# Side-chain edits in a minibinder against a bacterial RidA family protein

The target is a bacterial RidA family protein.

Target sequence: MSKQQIIAKNGPKPGGAYSPGLRVGDFIFVSGQTPTDPATGKIVGETIEEQTTQTIENLKAILEAGGATLADVVKVSAHLTDLSLFQRYNQVYATYFPDPKPTRTTVGSQLLGFMVEIDAIAYVGKE

Starting binder sequence: SEAASEEAYLPSFMRFLELLLSGKKENYRVSEAEARALSDKYLRSHYRFLKFKAGADSPVVKVLRRELERRAQ

A model of the two together, with the target as the first chain:
Amino acid sequence: MSKQQIIAKNGPKPGGAYSPGLRVGDFIFVSGQTPTDPATGKIVGETIEEQTTQTIENLKAILEAGGATLADVVKVSAHLTDLSLFQRYNQVYATYFPDPKPTRTTVGSQLLGFMVEIDAIAYVGKE
Amino acid sequence: SEAASEEAYLPSFMRFLELLLSGKKENYRVSEAEARALSDKYLRSHYRFLKFKAGADSPVVKVLRRELERRAQ
Repeated sequence: MSKQQIIAKNGPKPGGAYSPGLRVGDFIFVSGQTPTDPATGKIVGETIEEQTTQTIENLKAILEAGGATLADVVKVSAHLTDLSLFQRYNQVYATYFPDPKPTRTTVGSQLLGFMVEIDAIAYVGKE
Repeated sequence: SEAASEEAYLPSFMRFLELLLSGKKENYRVSEAEARALSDKYLRSHYRFLKFKAGADSPVVKVLRRELERRAQ
């Protein structure tokens, strides 16, 4: 299968040696998103609620550029700098992902100047 | 109490998120009493974030700015 790069026109741009999104067959892989304003490249939000919101909006923008939605997500990996923030992060997260919820792992991690980073895999196969 | 500031912030933010996701973020409002209940930290964070998401001229941002200015006197 060939790899098809996905870059959102008005969404997050590549910040390094990675693709924002890749489509491979019926799957879309979305690189770890951060709470970054896509227009300025600056971190947005000072609370976990604000940062989770912007991070998931950035995931959503890449998925939409690939012809998918958050409803197509089957796997989420989430990284928090502080796991005591899990319940607050999760309240925002739960608002974005409709049933059936994607599978998910959430872990504590060191991150580069923000509190949350989220990647996702979507399935866009025909039914 | 001041634990109430964190507890006041979350419901207000979740109302904003609900409106954002329904395409109606311009309808989001915070009363002056709600703004006064926020700690300096949450008031500043909420103000800056809503300025970004709702715009500097939005009614909610004006309420938050007024409370910030009141505290600075």

All structures and binding outcomes here are computed predictions, not measurements.

## Contacts along helices 1 and 3

The first design combines E18A and L20Y in binder helix 1. Glu18 has no steady target contact, while Leu20 grazes the target's Thr53, Glu57 and Tyr96. Our model estimates that the pair boosts binding, and both edits are carried forward. Ala18 makes no steady contact either, but Tyr20 packs against target Glu57. The ring's longer reach may explain the gain, although neither edit is tested alone.

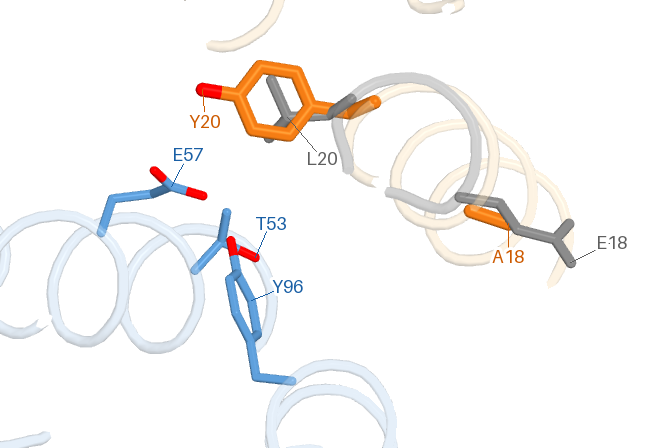
L20Y and E18A near target Thr53, Glu57 and Tyr96, with old side chains gray, new ones orange and target residues blue. Dashes in these pictures mark polar contacts in a single prediction; the text counts only contacts that most of the models share.

Y9S and F52I replace two binder aromatics. Tyr9 in helix 1 hydrogen-bonds to target Thr47 and Glu50, and Phe52 in helix 3 rests against target Asp37, Val44 and Gln54. The pair is predicted to strongly destabilize the complex. Ser9 makes no steady contact and Ile52 only brushes Asp37 and Val44, suggesting that the smaller side chains fall short.

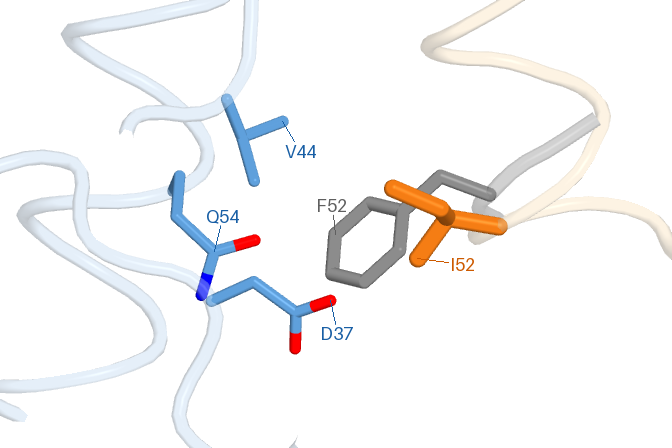
F52I beside target Asp37, Val44 and Gln54.

Y42S and F49M alter helix 3, where Tyr42 lies against target Thr47 and Phe49 against target Glu50 and Thr53. Together they appear highly unfavorable to predicted binding. The model finds no reliable placement for the binder, so the loss cannot be traced to either ring.

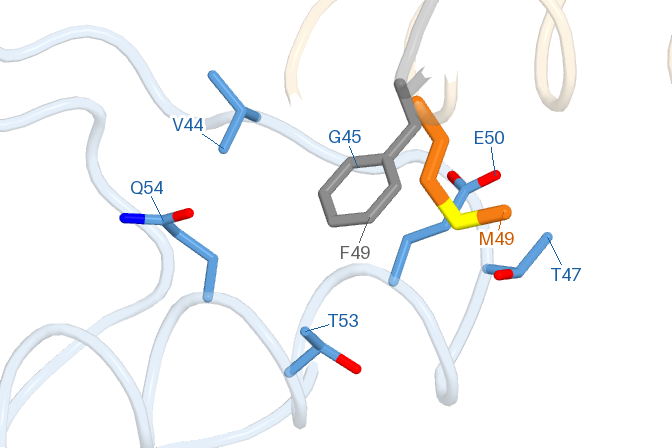
F49M, overlaid on the earlier pose, near target Val44, Thr47, Glu50 and Thr53.

M14Q accompanies Y42F. Binder Met14 contacts target Gln91 and Val92, and binder Tyr42 contacts target Thr47. This variant is expected to associate far less readily than the best design so far. Its position on the target is uncertain. A polar amide beside Val92, the missing tyrosine hydroxyl, or both could be responsible.

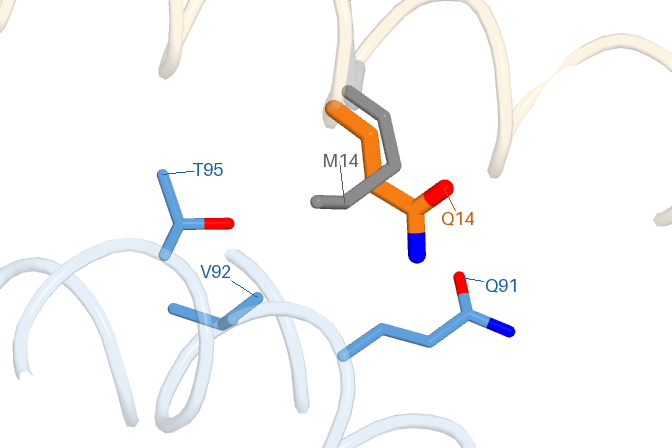
M14Q, overlaid on the earlier pose, near target Gln91, Val92 and Thr95.

## The helix 1 face and its helix 3 neighbors

E6W replaces a binder glutamate that forms a salt bridge with target Arg88. Our model estimates that binding is essentially unchanged, and Glu6 stays. Trp6 packs against Arg88, so contact between ring and arginine may compensate for the lost charge pair.

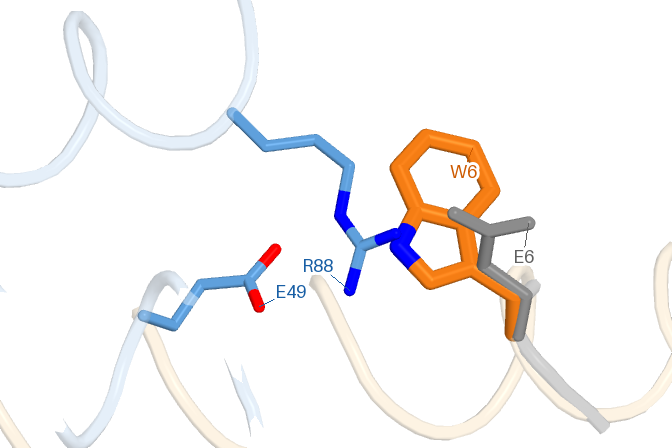
E6W beside target Glu49 and Arg88.

F13K and F49S change binder Phe13, which lies on target Glu49 and Glu50, and binder Phe49, which lies on target Glu50 and Thr53. The computed outcome is a much less stable complex. No dependable pose emerges. Although lysine could in principle pair with the glutamates, that possibility evidently does not offset removing both rings.

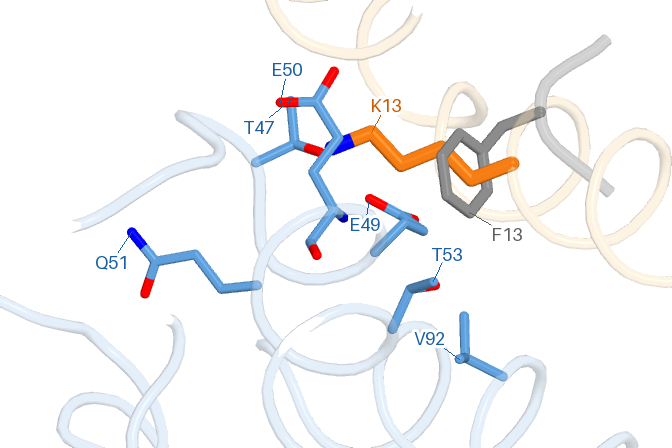
F13K, overlaid on the earlier pose, near target Thr47, Glu49, Glu50 and Thr53.

L17V and L21N edit two helix 1 leucines. Both contact target Thr95 and Tyr96, and Leu17 also reaches target Val92. In the best design so far, the pair seems very unfavorable to modelled binding. Val17 retains only Thr95, and Asn21 skims target Ala94 and Thr95. The binder shifts and its Tyr9 loses its hydrogen bonds, perhaps because the replacements cannot hold helix 1 in position.

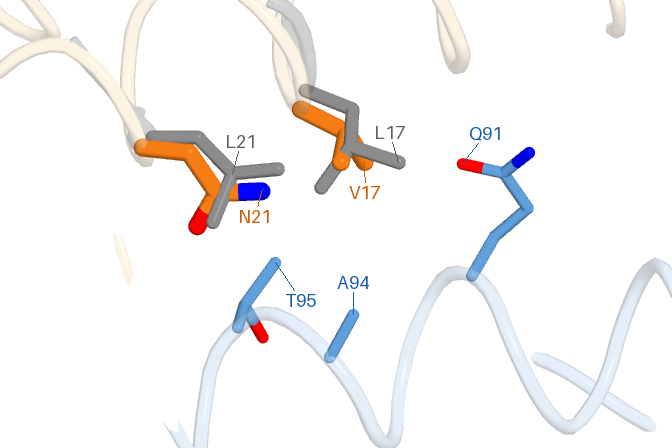
L17V and L21N near target Gln91, Ala94 and Thr95, with the old binder overlaid on the new pose.

L10S and L21Y replace binder Leu10, which contacts target Glu49, and binder Leu21, which contacts target Thr95 and Tyr96. The variant is predicted to associate much less readily. It has no well-defined pose, so contacts offer no explanation. Serine may provide too little nonpolar surface, or tyrosine too much bulk.

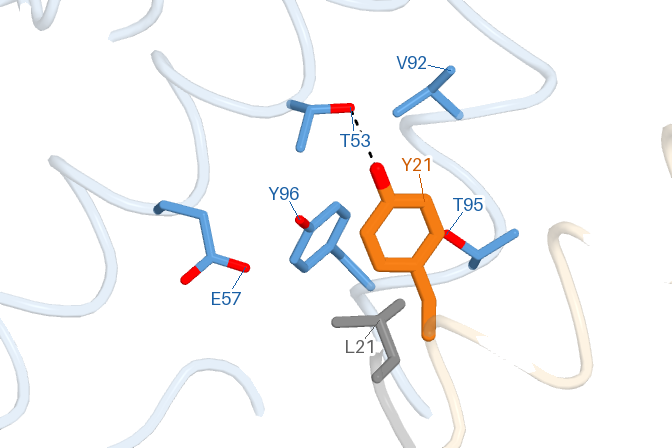
L21Y near target Val92, Thr95 and Tyr96.

R48I and F49L affect adjacent helix 3 residues. Arg48 forms a salt bridge with target Glu46, and Phe49 covers target Glu50 and Thr53. Our model estimates that the pair sharply diminishes binding. The binder cannot be placed with confidence, leaving open whether the lost charge or the lost ring matters more.

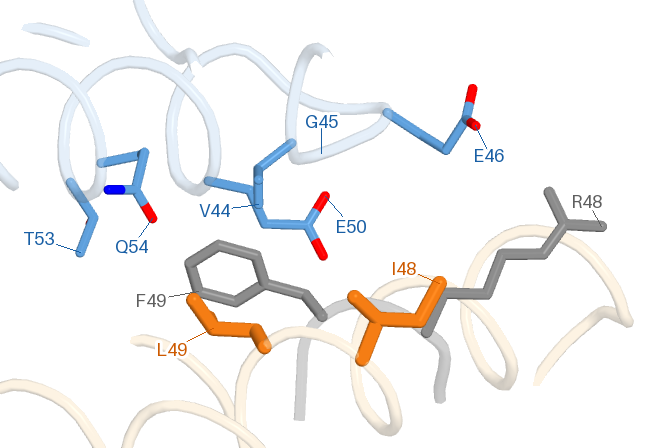
F49L and R48I near target Val44, Glu46, Glu50 and Thr53.

F13W is paired with R44W. Binder Phe13 sits against target Glu49 and Glu50, whereas binder Arg44 has no steady target contact. The predicted outcome is a severely destabilized complex, with no trustworthy pose. Tryptophan may be too large at position 13, but an effect from position 44 cannot be excluded.

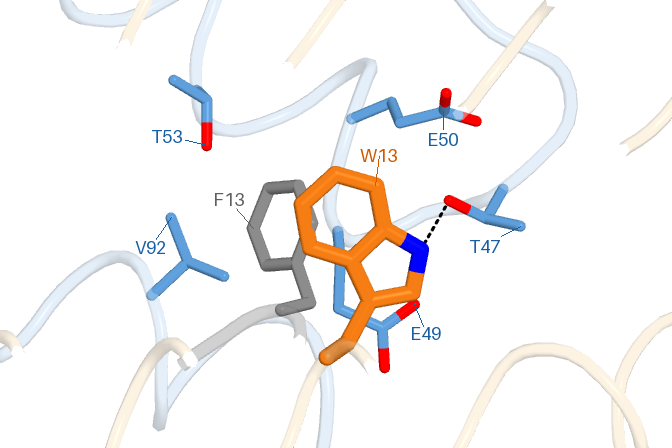
F13W near target Thr47, Glu49, Glu50 and Thr53.

## Contacts near target Asp37, Glu49 and Thr95

L21Q and F52Y replace binder Leu21, on target Thr95 and Tyr96, and binder Phe52, on target Asp37, Val44 and Gln54. The pair appears favorable to predicted binding, and both edits are carried forward. Gln21 adds a hydrogen bond to Thr95 and Tyr52 adds one to Asp37, each preserving the earlier packing. Reaching a polar partner without giving up surface contact probably helps, although the two contributions are not separated.

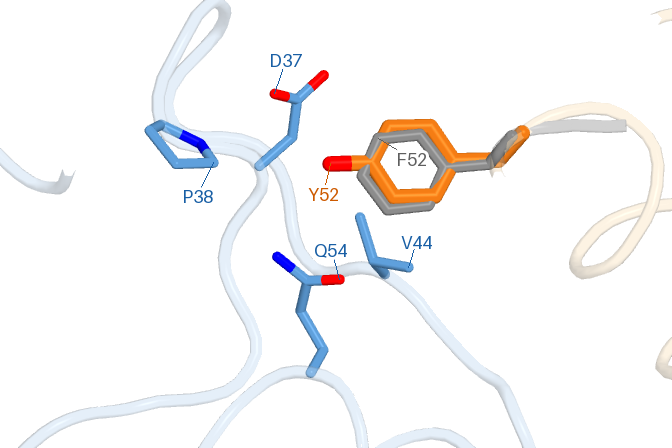
F52Y beside target Asp37, Pro38, Val44 and Gln54.

F13H alone changes the binder ring lying across target Glu49 and Glu50. The variant is expected to associate far less readily than the best design so far. His13 keeps only a glancing contact with Glu49. Despite their charge, these glutamates seem better served by a nonpolar phenyl ring, which can cover their methylene groups.

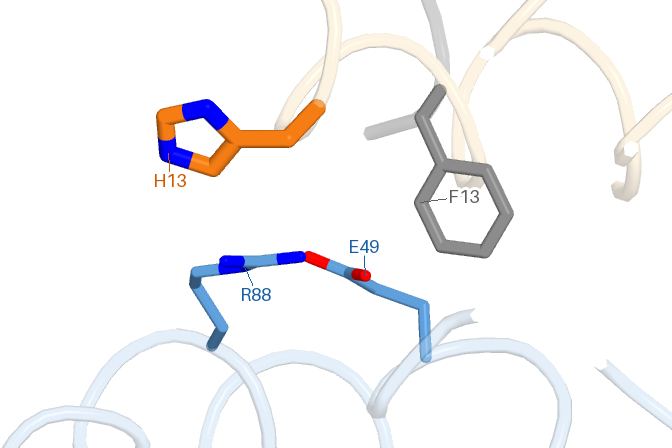
F13H near target Glu49 and Arg88, with the old binder overlaid on the new pose.

L10V shortens the binder leucine that contacts target Glu49. Our model estimates that it boosts binding, and Val10 is carried forward. The valine only lightly touches target Glu49, Arg88 and Gln91, so its contacts do not explain the gain. A compact nonpolar side chain may simply fit more easily.

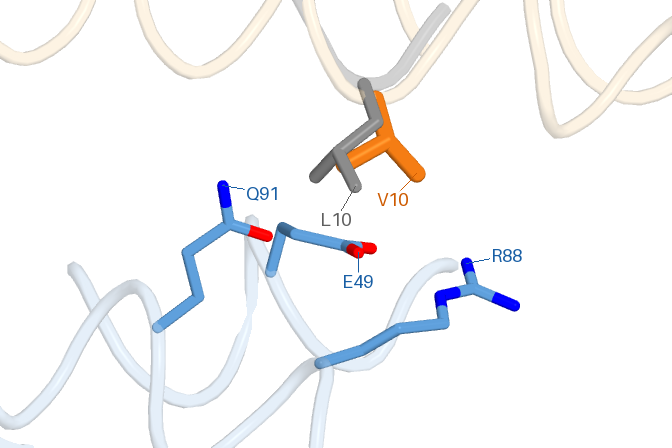
L10V beside target Glu49, Arg88 and Gln91.

## Contacts near target Glu46, Val92 and Thr47

R48L removes the binder arginine that pairs with target Glu46. The computed stability of the complex is about the same, and Arg48 is retained. Leu48 scarcely contacts Glu46, so the salt bridge appears dispensable. This points toward F49L as the cause of the earlier loss with R48I, though isoleucine and leucine need not behave alike.

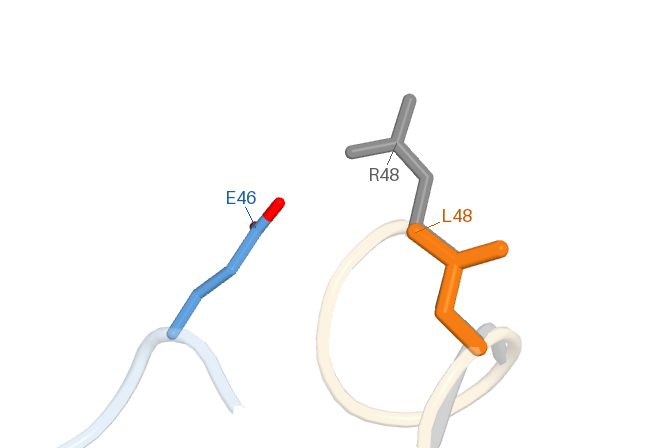
R48L beside target Glu46.

L17A trims the binder leucine that now rests on target Val92 and Tyr96. It seems strongly unfavorable to modelled binding. Ala17 contacts target Gln91 instead, the pose shifts, and binder Tyr9 loses its hold on target Thr47. The similar shift with L17V and L21N suggests that leucine's full length helps seat helix 1.

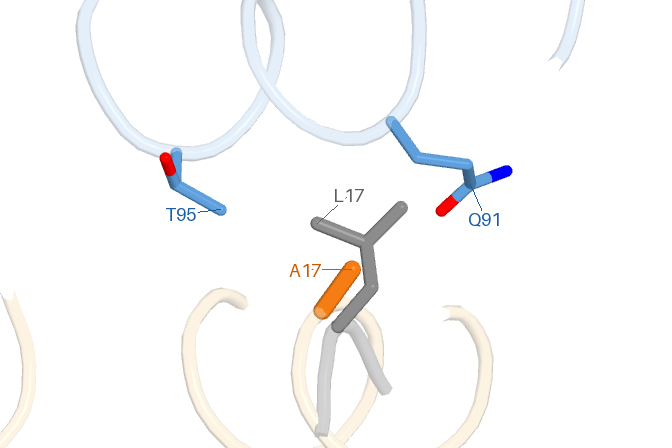
L17A near target Gln91 and Thr95, with the old binder overlaid on the new pose.

Y20W and F49Q replace binder Tyr20, on target Glu57, and binder Phe49, now on target Val44, Glu50 and Thr53. The variant is predicted to associate far less readily. Trp20 hydrogen-bonds to Glu57 and Gln49 to Glu50, but Gln49 no longer packs against Thr53. Binder Tyr9 and Tyr42 also lose hydrogen bonds, to target Thr47 and Arg88 respectively. The new bonds apparently cannot make up for these losses.

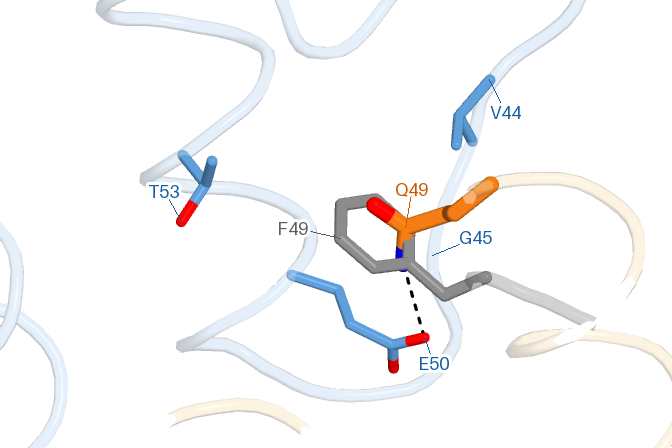
F49Q beside target Val44, Gly45, Glu50 and Thr53.

Y42Q replaces the binder tyrosine that packs against target Thr47 and now hydrogen-bonds to target Arg88. Our model estimates that it diminishes binding, and it is not kept. Gln42 makes no steady contact. Tyrosine probably suits this site because its ring and hydroxyl engage both partners at once.

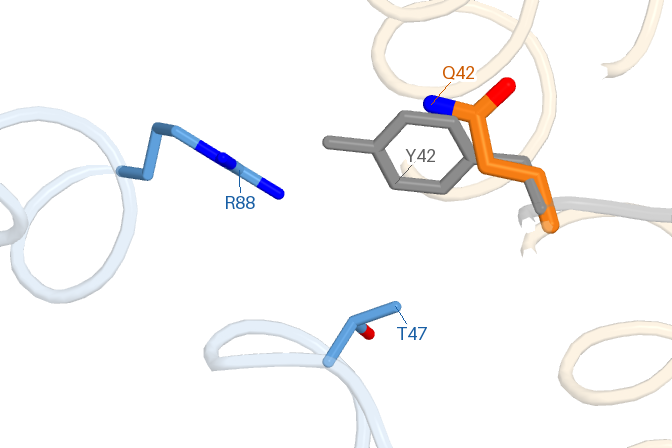
Y42Q near target Thr47 and Arg88.

## The resulting interface

The best design overall carries L10V, E18A, L20Y, L21Q and F52Y. It has a confidently modelled interface and is predicted to bind far better than the starting binder.

Final binder sequence: SEAASEEAYVPSFMRFLALYQSGKKENYRVSEAEARALSDKYLRSHYRFLKYKAGADSPVVKVLRRELERRAQ

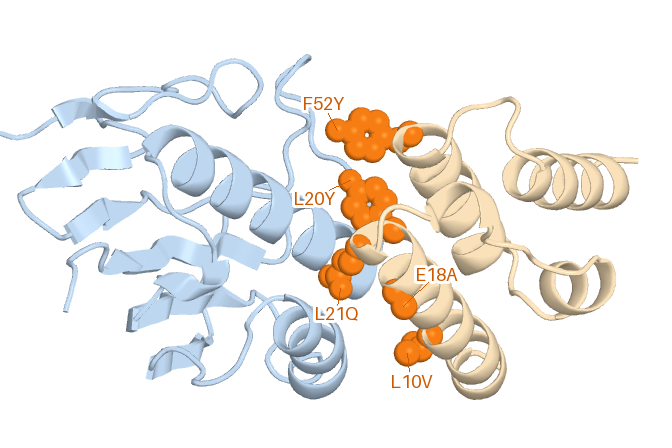
The final complex, with the target pale blue, the binder pale orange and side chains that differ from the start as orange spheres.

The predictions favor a binder that covers this largely polar surface with rings and a few aliphatic side chains. The clearest evidence supports binder Phe13 over target Glu49 and Glu50, Leu17 against target Val92 and Tyr96, and Tyr42 between target Thr47 and Arg88. Binder Phe49, Tyr9 and Met14 also seem worth keeping, although each is replaced only alongside another edit.

Polar groups are favored where they preserve packing, as with binder Gln21 at target Thr95 and Tyr52 at target Asp37. Binder Tyr20 against target Glu57 and a compact valine at position 10 also accompany predicted gains. The salt bridges from binder positions 6 and 48 appear replaceable. The predictions argue against shortening Leu17, exchanging the central rings for smaller or polar side chains, and trading packing for a hydrogen bond.